Scientist: A glutamate sits among leucines on one helix of this target, a charge beside a greasy patch. The protein is a Rop family plasmid primer RNA-binding protein from Salmonella enterica, and the binder is an antibody Fv.

Target: MHEEFTEEFKSAIKTENLLHKLKAIITAANSLELPEEKNLQSELMDLAQQLLTQACGGTEQEAGK

Starting design: VH: QVQLVQSGAEVKKPGSSVKVSCKASGGKFRSFSISWVRQAPGQGLEWMGWIYIIVDMENYAQKFQGRVIITADESSNTAYMELNSLKSEDTAVYYCAKEQYLPPDSGGGPSESVLDIWGQGTMVTVSS VL: DIVLTQTPLSLPVSLGDQASISCRSSQSVLYSNGNNSLHWYLQKPGQSPKLLIYKTSNRASGVPDRFSGSGSGTDFTLKISRVEAEDLGVYFCSQGGLLYTITFGAGTKLELK

This is the structural model for those sequences.
């Protein structure tokens, strides 16, 4: 028996993986406090924002010009 | 001054695996995002996946999902790409490339990146 | 995946000619800030690809001003005003990066007649 999970469970697993990625990114960004690390911190926060947009977005998110 | 130097050419049999290395010098390796791109002889470029090293986060192209593993070792400033279950159509030059983050301009929008520094390529030949 | 279609696949030229290469995407690559995520790479014979143009029209460091990029949405063009020997090779358009999958056009080989 290969698949015991419904499509709802498979979708939830994908969402949990994205949340773990967000946690890793935010944790890394919070650990950066030196002035020379500000650019990397901004990059990590923007990456987190893009992941949040992906996780919350539907197919219409960049539909308009 | 960032440079990426890859491991040497390999000849493999079908069904085996290959692990190509990509050693970085210059810059802060931990801050890199490294992509892997391959090119079969006489063909175009095919993106395989990437790793964002500081968070150990990877994404893979759907075609390679389940066959490719991309890793990085911060102690040696080296990224790796391992391709399993090799077939003759996997014969190609394999490149590592550093992604350069392009911050949003004035209005925001999605983050962008480009592949600004490339390794020299590693020829992998799969023959029976 | 977004498919990038390049034309022509081969472009024979004489040195000093103008050259024009087209890239068409299957979906718009226009971002909400008005920028298009369409990039160009040059692979010279026996070499790795090298970034040439990013975000449609911005030249990478060290790229001569005889290279120019233009376009919007789905239709993009790379132009070389006067082809030199060092410009010969294969040109690839590309889209994506960071969280998005990267795709490449099939390439356009710029070669001597």
């Amino acid at each position: 028996m290969h698949e015991e999970f419904t499509e709802e469970f498979k979708s939830a697993i994908k969402t949990e993986n994205l949340l773990h990625k967000l946690k890793a990114i935010i944790t890394a960004a919070n650990s950066l406090e030196l002035p020379e690390e500000k650019n990397l911190q901004s990059e990590l926060m923007d990456l987190a924002q893009q992941l949040l947009t992906q996780a919350c977005g539907g197919t219409e998110q960049e539909a308009g010009k | 001054q960032v440079q990426l130097v890859q491991s040497g050419a390999e000849v493999k049999k079908p069904g085996s695996s290959v692990k190509v290395s990509c050693k970085a010098s210059g810059g802060k390796f931990r801050s890199f995002s490294i992509s892997w791109v391959r090119q079969a002889p006489g063909q175009g470029l095919e993106w395989m996946g990437w790793i964002y090293i500081i968070v150990d986060m990877e994404n893979y192209a759907q075609k390679f999902q389940g066959r490719v593993i991309i890793t990085a070792d911060e102690s040696s400033n080296t990224a790796y790409m391992e391709l399993n279950s090799l077939k003759s159509e996997d014969t190609a030059v394999y490149y590592c490339a550093k992604e350069q983050y392009l911050p949003p301009d004035s209005g925001g929008g999605p983050s962008e990146s480009v592949l600004d520094i490339w390794g020299q390529g590693t020829m992998v030949t799969v023959s029976s | 995946d977004i498919v990038l279609t390049q034309t022509p696949l081969s472009l024979p030229v004489s040195l000093g000619d103008q050259a024009s290469i087209s890239c068409r995407s299957s979906q718009s690559v226009l971002y909400s800030n008005g920028n298009n995520s369409l990039h160009w790479y040059l692979q010279k014979p026996g070499q790795s690809p090298k970034l040439l143009i990013y975000k449609t029209s911005n030249r990478a460091s060290g790229v001569p001003d005889r290279f120019s990029g233009s376009g919007s949405g789905t239709d993009f063009t790379l132009k070389i005003s006067r082809v030199e020997a060092e410009d010969l090779g294969v040109y690839f358009c590309s889209q994506g990066g960071l969280l998005y999958t990267i795709t490449f056009g099939a390439g356009t080989k710029l070669e001597l007649k």

Colleague: That glutamate is Glu43. Numbering runs sequentially along each chain; HC and LC mark the binder's heavy and light chains, and unmarked residues are the target's. All structures and outcomes here are computational predictions, presumably reasonable guesses rather than measured results.

Scientist: The first trial is HC Y52D+N59R+Y101S with LC L98I. HC Tyr52 hydrogen-bonds to Glu43 and lies against Leu44 and Leu47, while HC Tyr101 rests on Glu43 and hydrogen-bonds to Asp46. LC Leu98 grazes Leu47, and HC Asn59 has no lasting contact. What's this likely to do to binding?

Colleague: Likely diminish it. The variant can't be placed with confidence. Losing both rings and putting an acid near Glu43 are plausible causes, though the edits can't be separated.

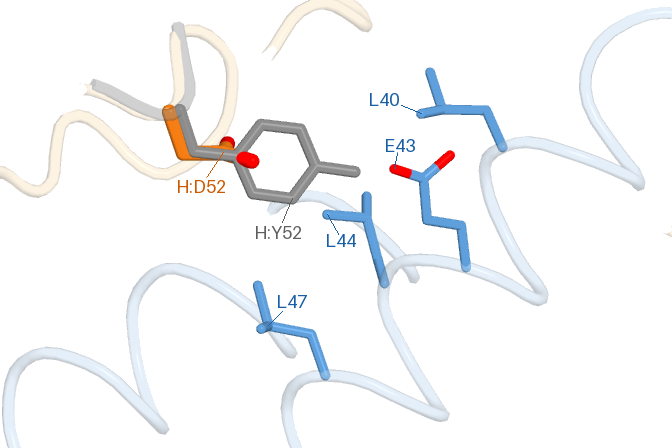
HC Y52D overlaid on the earlier pose near Leu40, Glu43, Leu44 and Leu47, with the old side chain gray, the new one orange and target residues blue. Dashes in these pictures mark polar contacts in a single prediction; the text follows the consensus of the predictions, so the two can differ.

Scientist: Would HC Y101D with LC Y100R be a stronger or weaker candidate? HC Tyr101 meets Glu43 and Asp46, and LC Tyr100 brushes Gln50.

Colleague: Weaker, the prediction suggests. No reliable pose emerges, and either edit could be responsible.

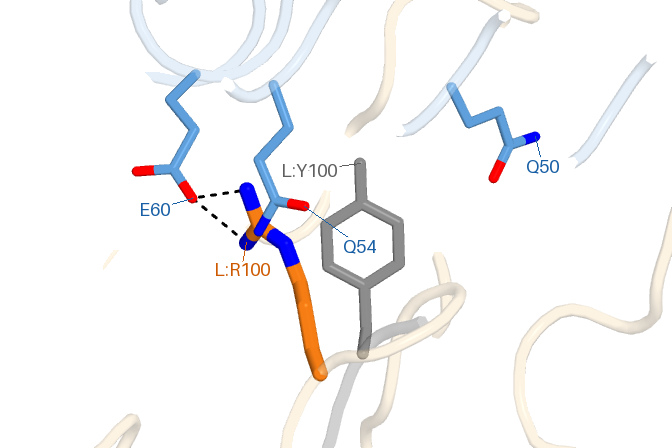
LC Y100R with Gln50, Gln54 and Glu60.

Scientist: Identify the impact of HC Y101D alone, replacing that ring against Glu43 and Asp46.

Colleague: Predicted binding strength decreases, and the placement is uncertain. Aspartate probably gives up the ring's packing while bringing negative charge toward acidic neighbours.

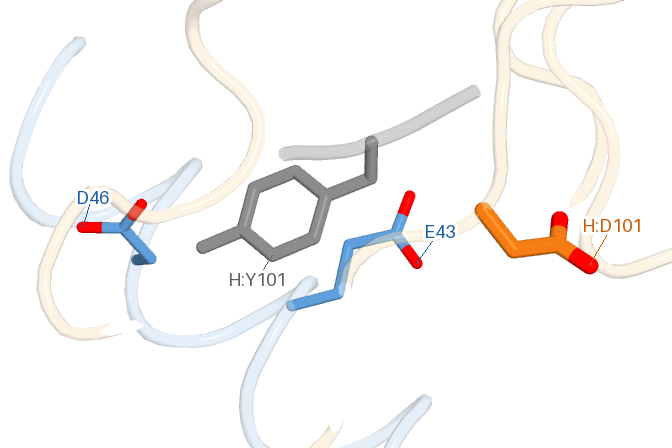
HC Y101D overlaid on the earlier pose beside Glu43 and Asp46.

Scientist: Say what HC V55L+P110S with LC S32A does to the interaction. HC Val55 sits against Ala24 and Ile25, HC Pro110 skims Gln50 and Glu62, and LC Ser32 has no regular partner.

Colleague: It is expected to loosen it, with no dependable pose. Leucine may fit poorly, or losing proline may relax the loop, but the contacts don't settle it.

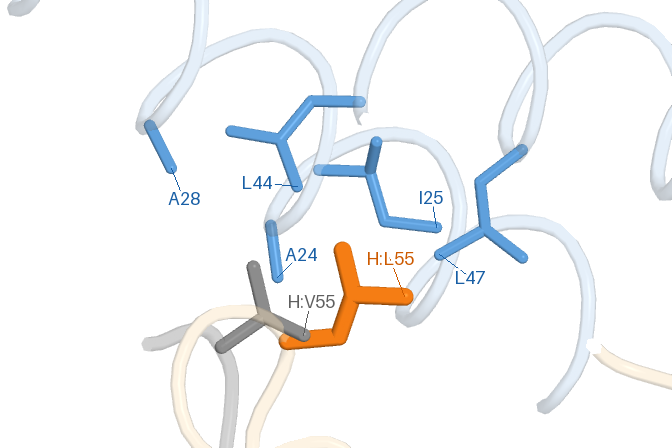
HC V55L overlaid on the earlier pose near Ala24, Ile25, Ala28, Leu44 and Leu47.

Scientist: Would HC Y52G+Y101H+G109L with LC L30I hurt the grip? Both tyrosines lean on Glu43, while HC Gly109 and LC Leu30 make no steady contact.

Colleague: Yes, it is predicted to weaken binding, leaving the pose in doubt. Glycine strips away the side chain covering Leu44 and Leu47, which may contribute.

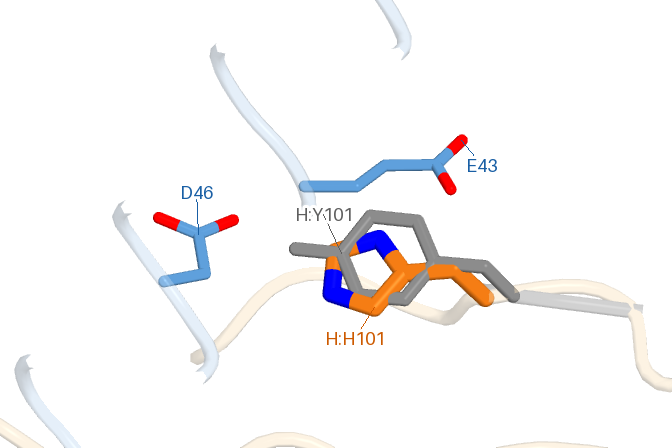
HC Y101H with Glu43 and Asp46.

Scientist: HC Ile54 nestles against Ala28 and Leu44, and HC Tyr101 against Glu43 and Asp46. Does HC I54E+Y101I leave binding intact?

Colleague: No, it impairs modelled binding, and no convincing pose appears. Burying glutamate in a nonpolar patch is usually costly, though the lost tyrosine could matter as much.

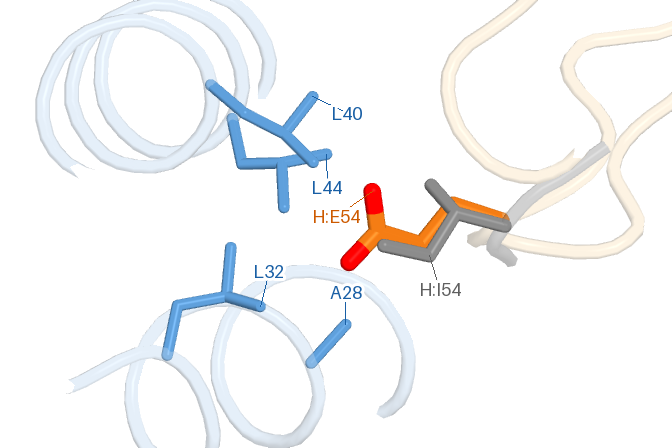
HC I54E overlaid on the earlier pose near Ala28, Leu32, Leu40 and Leu44.

Scientist: What's HC S111A with LC S32G+L98F likely to do? HC Ser111 lightly touches Asp46 and Gln50, LC Leu98 grazes Leu47, and LC Ser32 has no steady contact.

Colleague: Likely enhance binding, so this becomes the current lead. LC Phe98 packs against Glu43 and Leu47, and the HC Ala111 backbone hydrogen-bonds to Gln50. LC Gly32 stays unengaged, and HC Met57 loses Ile25. The larger ring plausibly fills space, but no edit earns the credit alone.

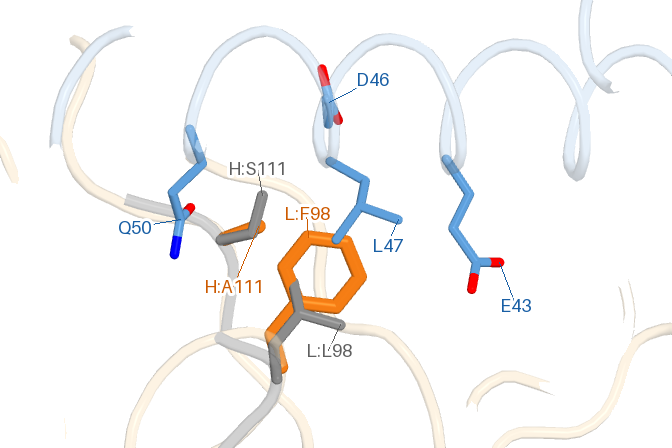
LC L98F and HC S111A with Glu43, Asp46, Leu47 and Gln50.

Scientist: In the current lead, LC Tyr100 just reaches Gln50 and Gln54. Would LC Y100R be stronger or weaker?

Colleague: Weaker, it seems from the prediction, with no trustworthy pose. Such light contacts explain little. Perhaps arginine lacks a well-placed acidic partner in this arrangement.

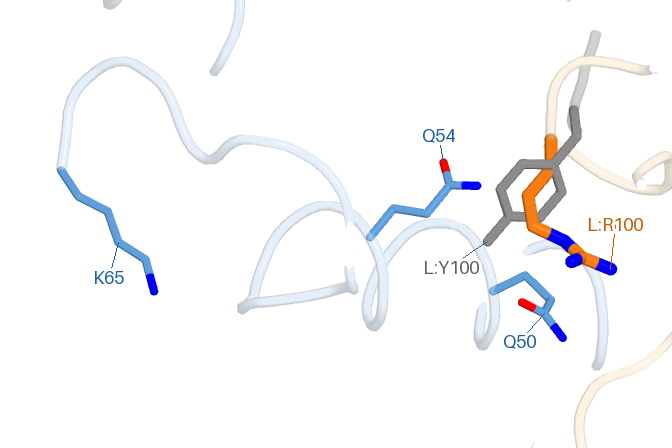
LC Y100R with Gln50, Gln54 and Lys65.

Scientist: Identify the impact of HC Y101D+A111S. HC Tyr101 still meets Glu43 and Asp46, and the HC Ala111 backbone bonds to Gln50.

Colleague: Computed binding strength decreases sharply, and the pose is unresolved. Serine retains the backbone groups, so the aspartate is the likelier cause.

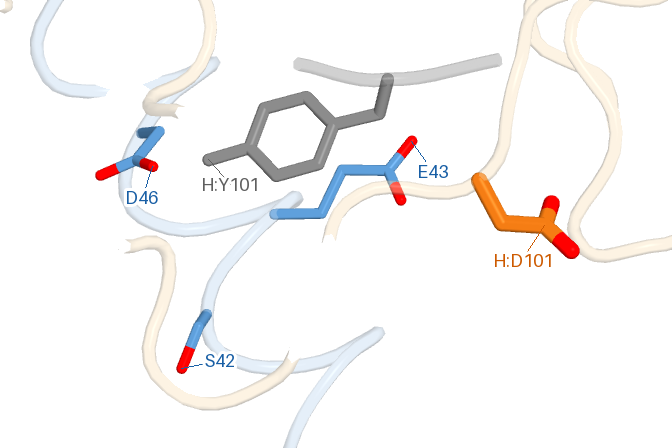
HC Y101D overlaid on the earlier pose near Ser42, Glu43 and Asp46.

Scientist: Say what HC P110I with LC L30V+F98N+L99R does. LC Phe98 covers Glu43 and Leu47, and LC Leu99 lies along Leu47, Gln50, Leu51 and Gln54. HC Pro110 brushes Gln50, and LC Leu30 has no stable contact.

Colleague: It loosens the predicted interaction greatly, with no credible placement. Polar and charged side chains probably make poor cover for Leu47 and Leu51.

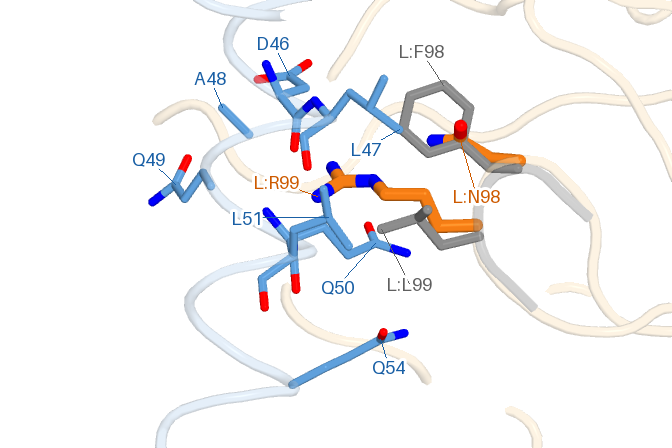
LC L99R+F98N overlaid on the earlier pose near Leu47, Gln50, Leu51 and Gln54.

Scientist: Would HC Y101D alone hurt the current lead's grip, by removing the tyrosine that bonds to Asp46?

Colleague: Yes, predicted binding is far weaker, again without a secure pose. So this edit suffices without HC A111S, consistent with lost packing and repulsion between acids.

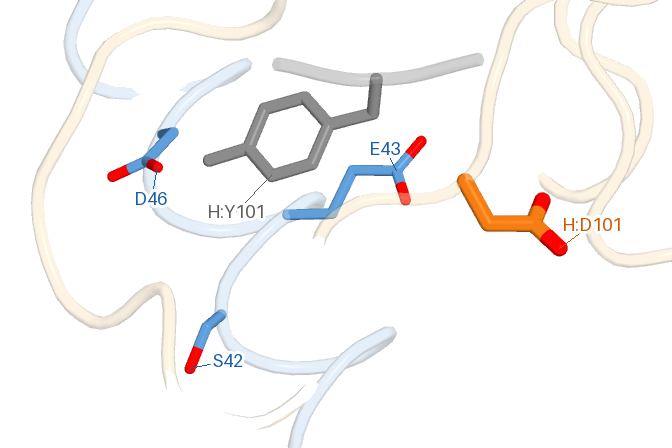
HC Y101D overlaid on the earlier pose beside Ser42, Glu43 and Asp46.

Scientist: Does HC Y101N with LC L99H leave binding intact? The tyrosine meets Glu43 and Asp46, and the leucine spans Leu47, Gln50, Leu51 and Gln54.

Colleague: No, it severely impairs modelled binding, and the pose is unclear. Neither edit adds an acid, so lost packing at one or both positions seems enough.

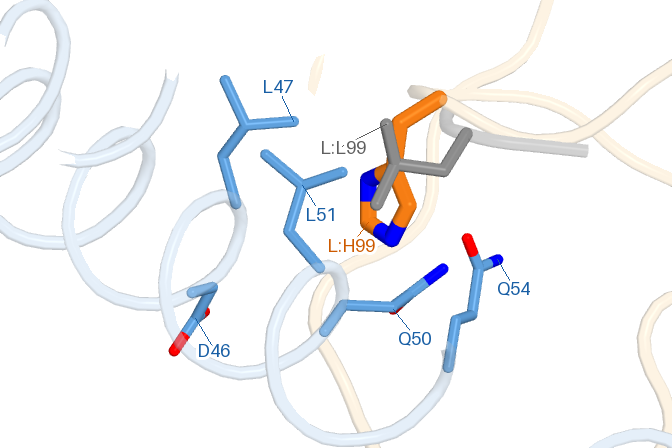
LC L99H overlaid on the earlier pose near Leu47, Gln50, Leu51 and Gln54.

Scientist: LC Gly96 makes no steady contact with the target. What's LC G96L likely to do to binding?

Colleague: Likely enhance it, and it becomes the current lead. The leucine makes no steady contact either, but the pose shifts. HC Trp50 gains Leu47 and HC Met57 regains Ile25. Meanwhile HC Ser31 loses Leu40, HC Tyr52 loses Leu44, HC Tyr101 drops its bond to Asp46, and acidic HC Glu99 approaches Glu43. That mixed exchange doesn't explain the gain; replacing a flexible glycine may reshape or steady the loop.

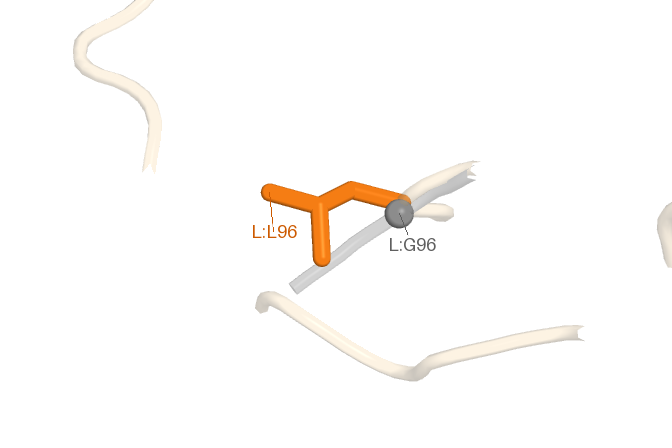
LC G96L, with the old binder overlaid on the new pose and no target residue near enough to draw.

Scientist: Would HC I54V with LC Y31P be stronger or weaker? HC Ile54 contacts Ala28 and Leu44, and LC Tyr31 grazes Glu62.

Colleague: Weaker, going by the prediction. HC Val54 keeps both partners, but LC Pro31 loses touch and the pose moves. HC Tyr101 gains Ser42 while losing Leu40 and its backbone bond to Asn39, and HC Pro103 leaves Asn39. Those losses may be the cost, whichever edit drives them.

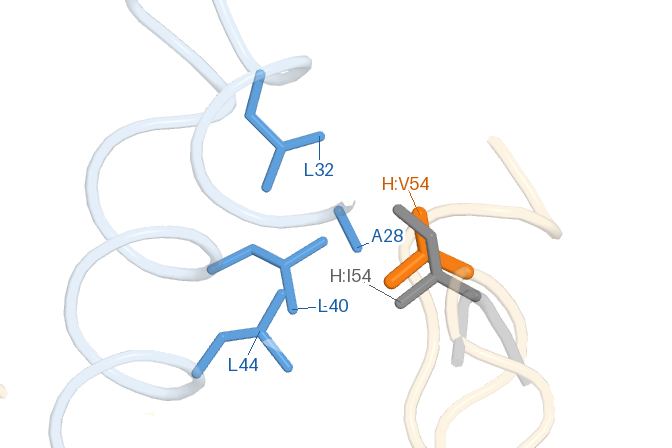
HC I54V with Ala28, Leu32, Leu40 and Leu44.

Scientist: Identify the impact of HC L102F+P110V+A111S with LC G97D. HC Ala111 rests on Ser42 and Glu43, HC Leu102 skims Asn39, and HC Pro110 skims Asp46 and Gly64. LC Gly97 has no steady partner.

Colleague: Predicted binding strength falls steeply, with no reliable pose. Altered loop shapes or another acid near this acidic face could be responsible; nothing isolates either.

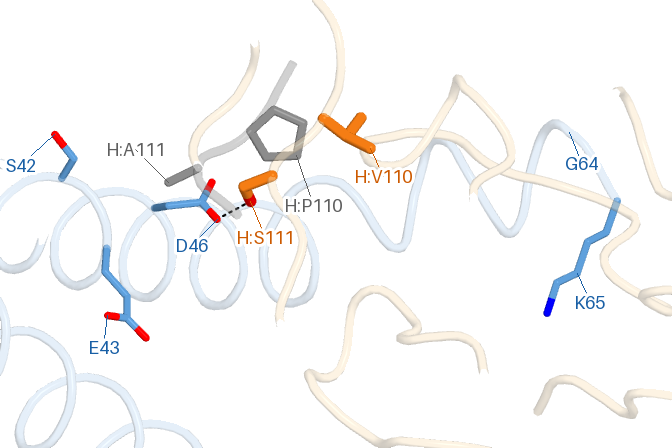
HC A111S+P110V with Ser42, Glu43, Asp46, Gly64 and Lys65.

Scientist: LC Tyr100 now lies against Glu43, Asp46 and Leu47, hydrogen-bonding to Asp46. Say what LC Y100F does.

Colleague: Nothing notable; the predicted interaction holds, and the current lead stays. Phenylalanine keeps the packing without the hydrogen bond. HC Ala111 picks up Asp46, including a backbone bond, while HC Tyr52 loses packing and HC Ser113 a hydrogen bond at Glu43. The hydroxyl appears dispensable.

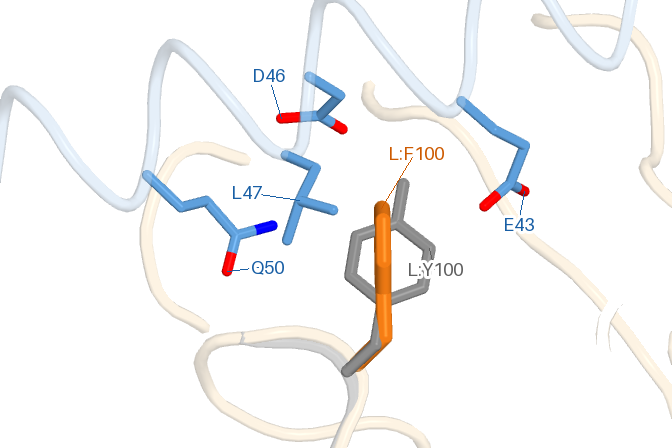
LC Y100F with Glu43, Asp46, Leu47 and Gln50.

Scientist: Would HC S31K with LC Y100R hurt the grip? HC Ser31 hardly reaches Leu40, and LC Tyr100 sits on Glu43, Asp46 and Leu47.

Colleague: No, it is predicted to improve it, and this becomes the current lead. HC Lys31 lies on Leu40 and forms a salt bridge with Glu37. LC Arg100 bridges to Glu43 and Asp46 while touching Leu47. HC Tyr52 trades packing on Glu43 for Leu40, and HC Ile54 gains Leu32. The shifted pose probably gives arginine acidic partners it lacked earlier, though the lysine may account for the gain.

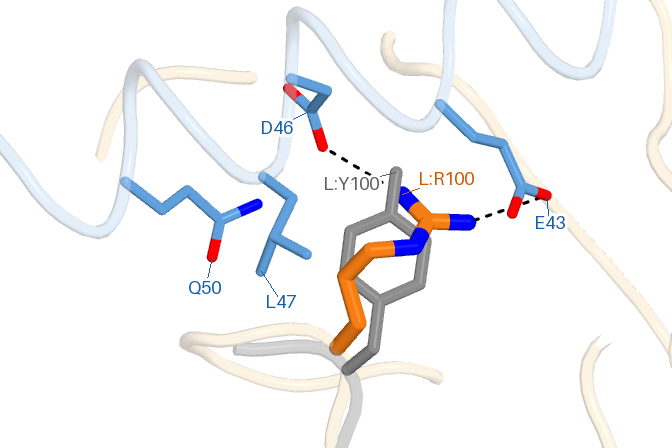
LC Y100R with Glu43, Asp46, Leu47 and Gln50.

Scientist: Does HC V55I+M57Q+P103S+A111S leave binding intact? HC Val55 touches Ala24 and Ile25, HC Met57 touches Lys21 and Ile25, HC Pro103 meets Asn39, and HC Ala111 meets Ser42 and Glu43.

Colleague: Yes, and it improves predicted binding, so it is carried forward. HC Ile55 packs against Ile25 and Leu44. HC Gln57 keeps methionine's partners and hydrogen-bonds to the Lys21 backbone. HC Ser111 keeps its packing and bonds to Asp46 through backbone and side chain. HC Ser103 only brushes Asn39, and LC Arg100 loses its Asp46 bridge. The new bonds and packing plausibly outweigh those losses together.

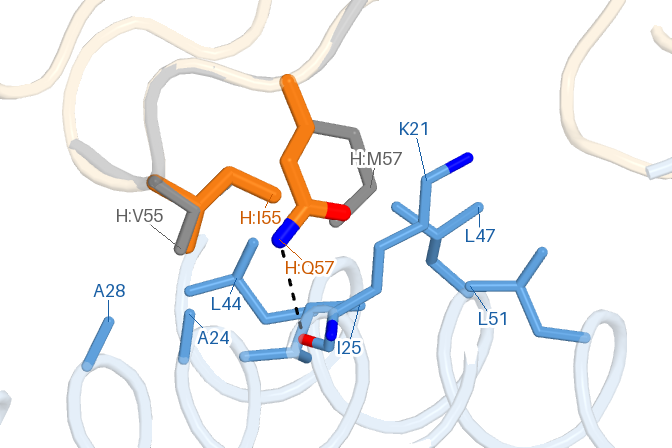
HC V55I+M57Q with Lys21, Ala24, Ile25, Leu44 and Leu47.

Scientist: Which design comes out best overall?

Colleague: That one, with a confidently modelled interface and far better predicted binding than the start. It carries HC S31K+V55I+M57Q+P103S and LC S32G+G96L+L98F+Y100R, with HC Ser111 restored.

Final design: VH: QVQLVQSGAEVKKPGSSVKVSCKASGGKFRKFSISWVRQAPGQGLEWMGWIYIIIDQENYAQKFQGRVIITADESSNTAYMELNSLKSEDTAVYYCAKEQYLSPDSGGGPSESVLDIWGQGTMVTVSS VL: DIVLTQTPLSLPVSLGDQASISCRSSQSVLYGNGNNSLHWYLQKPGQSPKLLIYKTSNRASGVPDRFSGSGSGTDFTLKISRVEAEDLGVYFCSQLGFLRTITFGAGTKLELK

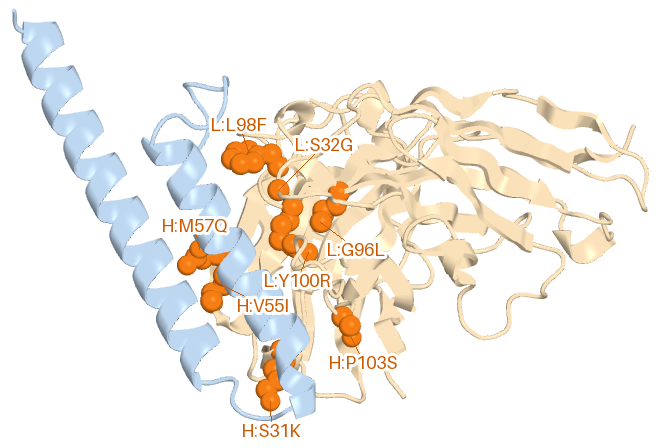
The whole final complex, with the target pale blue, the binder pale orange and side chains that differ from the start as orange spheres.

Scientist: So what does this target want from a binder?

Colleague: The predictions favor surrounding its acids with hydrogen-bond donors and positive charge. HC Tyr52, HC Ser113 and LC Arg100 engage Glu43, HC Ser111 serves Asp46, and HC Lys31 pairs with Glu37. Placement seems to matter, since LC Arg100 features in a gain only after the pose shifts.

They also favor nonpolar cover for the greasy stripe: HC Ile54 and HC Ile55 over Ile25, Ala28, Leu32 and Leu44, HC Trp50 on Leu47, and LC Leu99 on Leu51, with LC Phe98 alongside on Gln50 and Gln54. HC Gln57 suits the polar edge at Lys21, and LC Leu96 appears to help indirectly.

Keep HC Tyr101, as every variant replacing it is predicted to bind worse, and above all avoid aspartate there. On the less direct evidence of combined edits, also avoid acids at HC 52 and 54, stripping the ring from HC 52, and polar replacements at LC 98 and 99.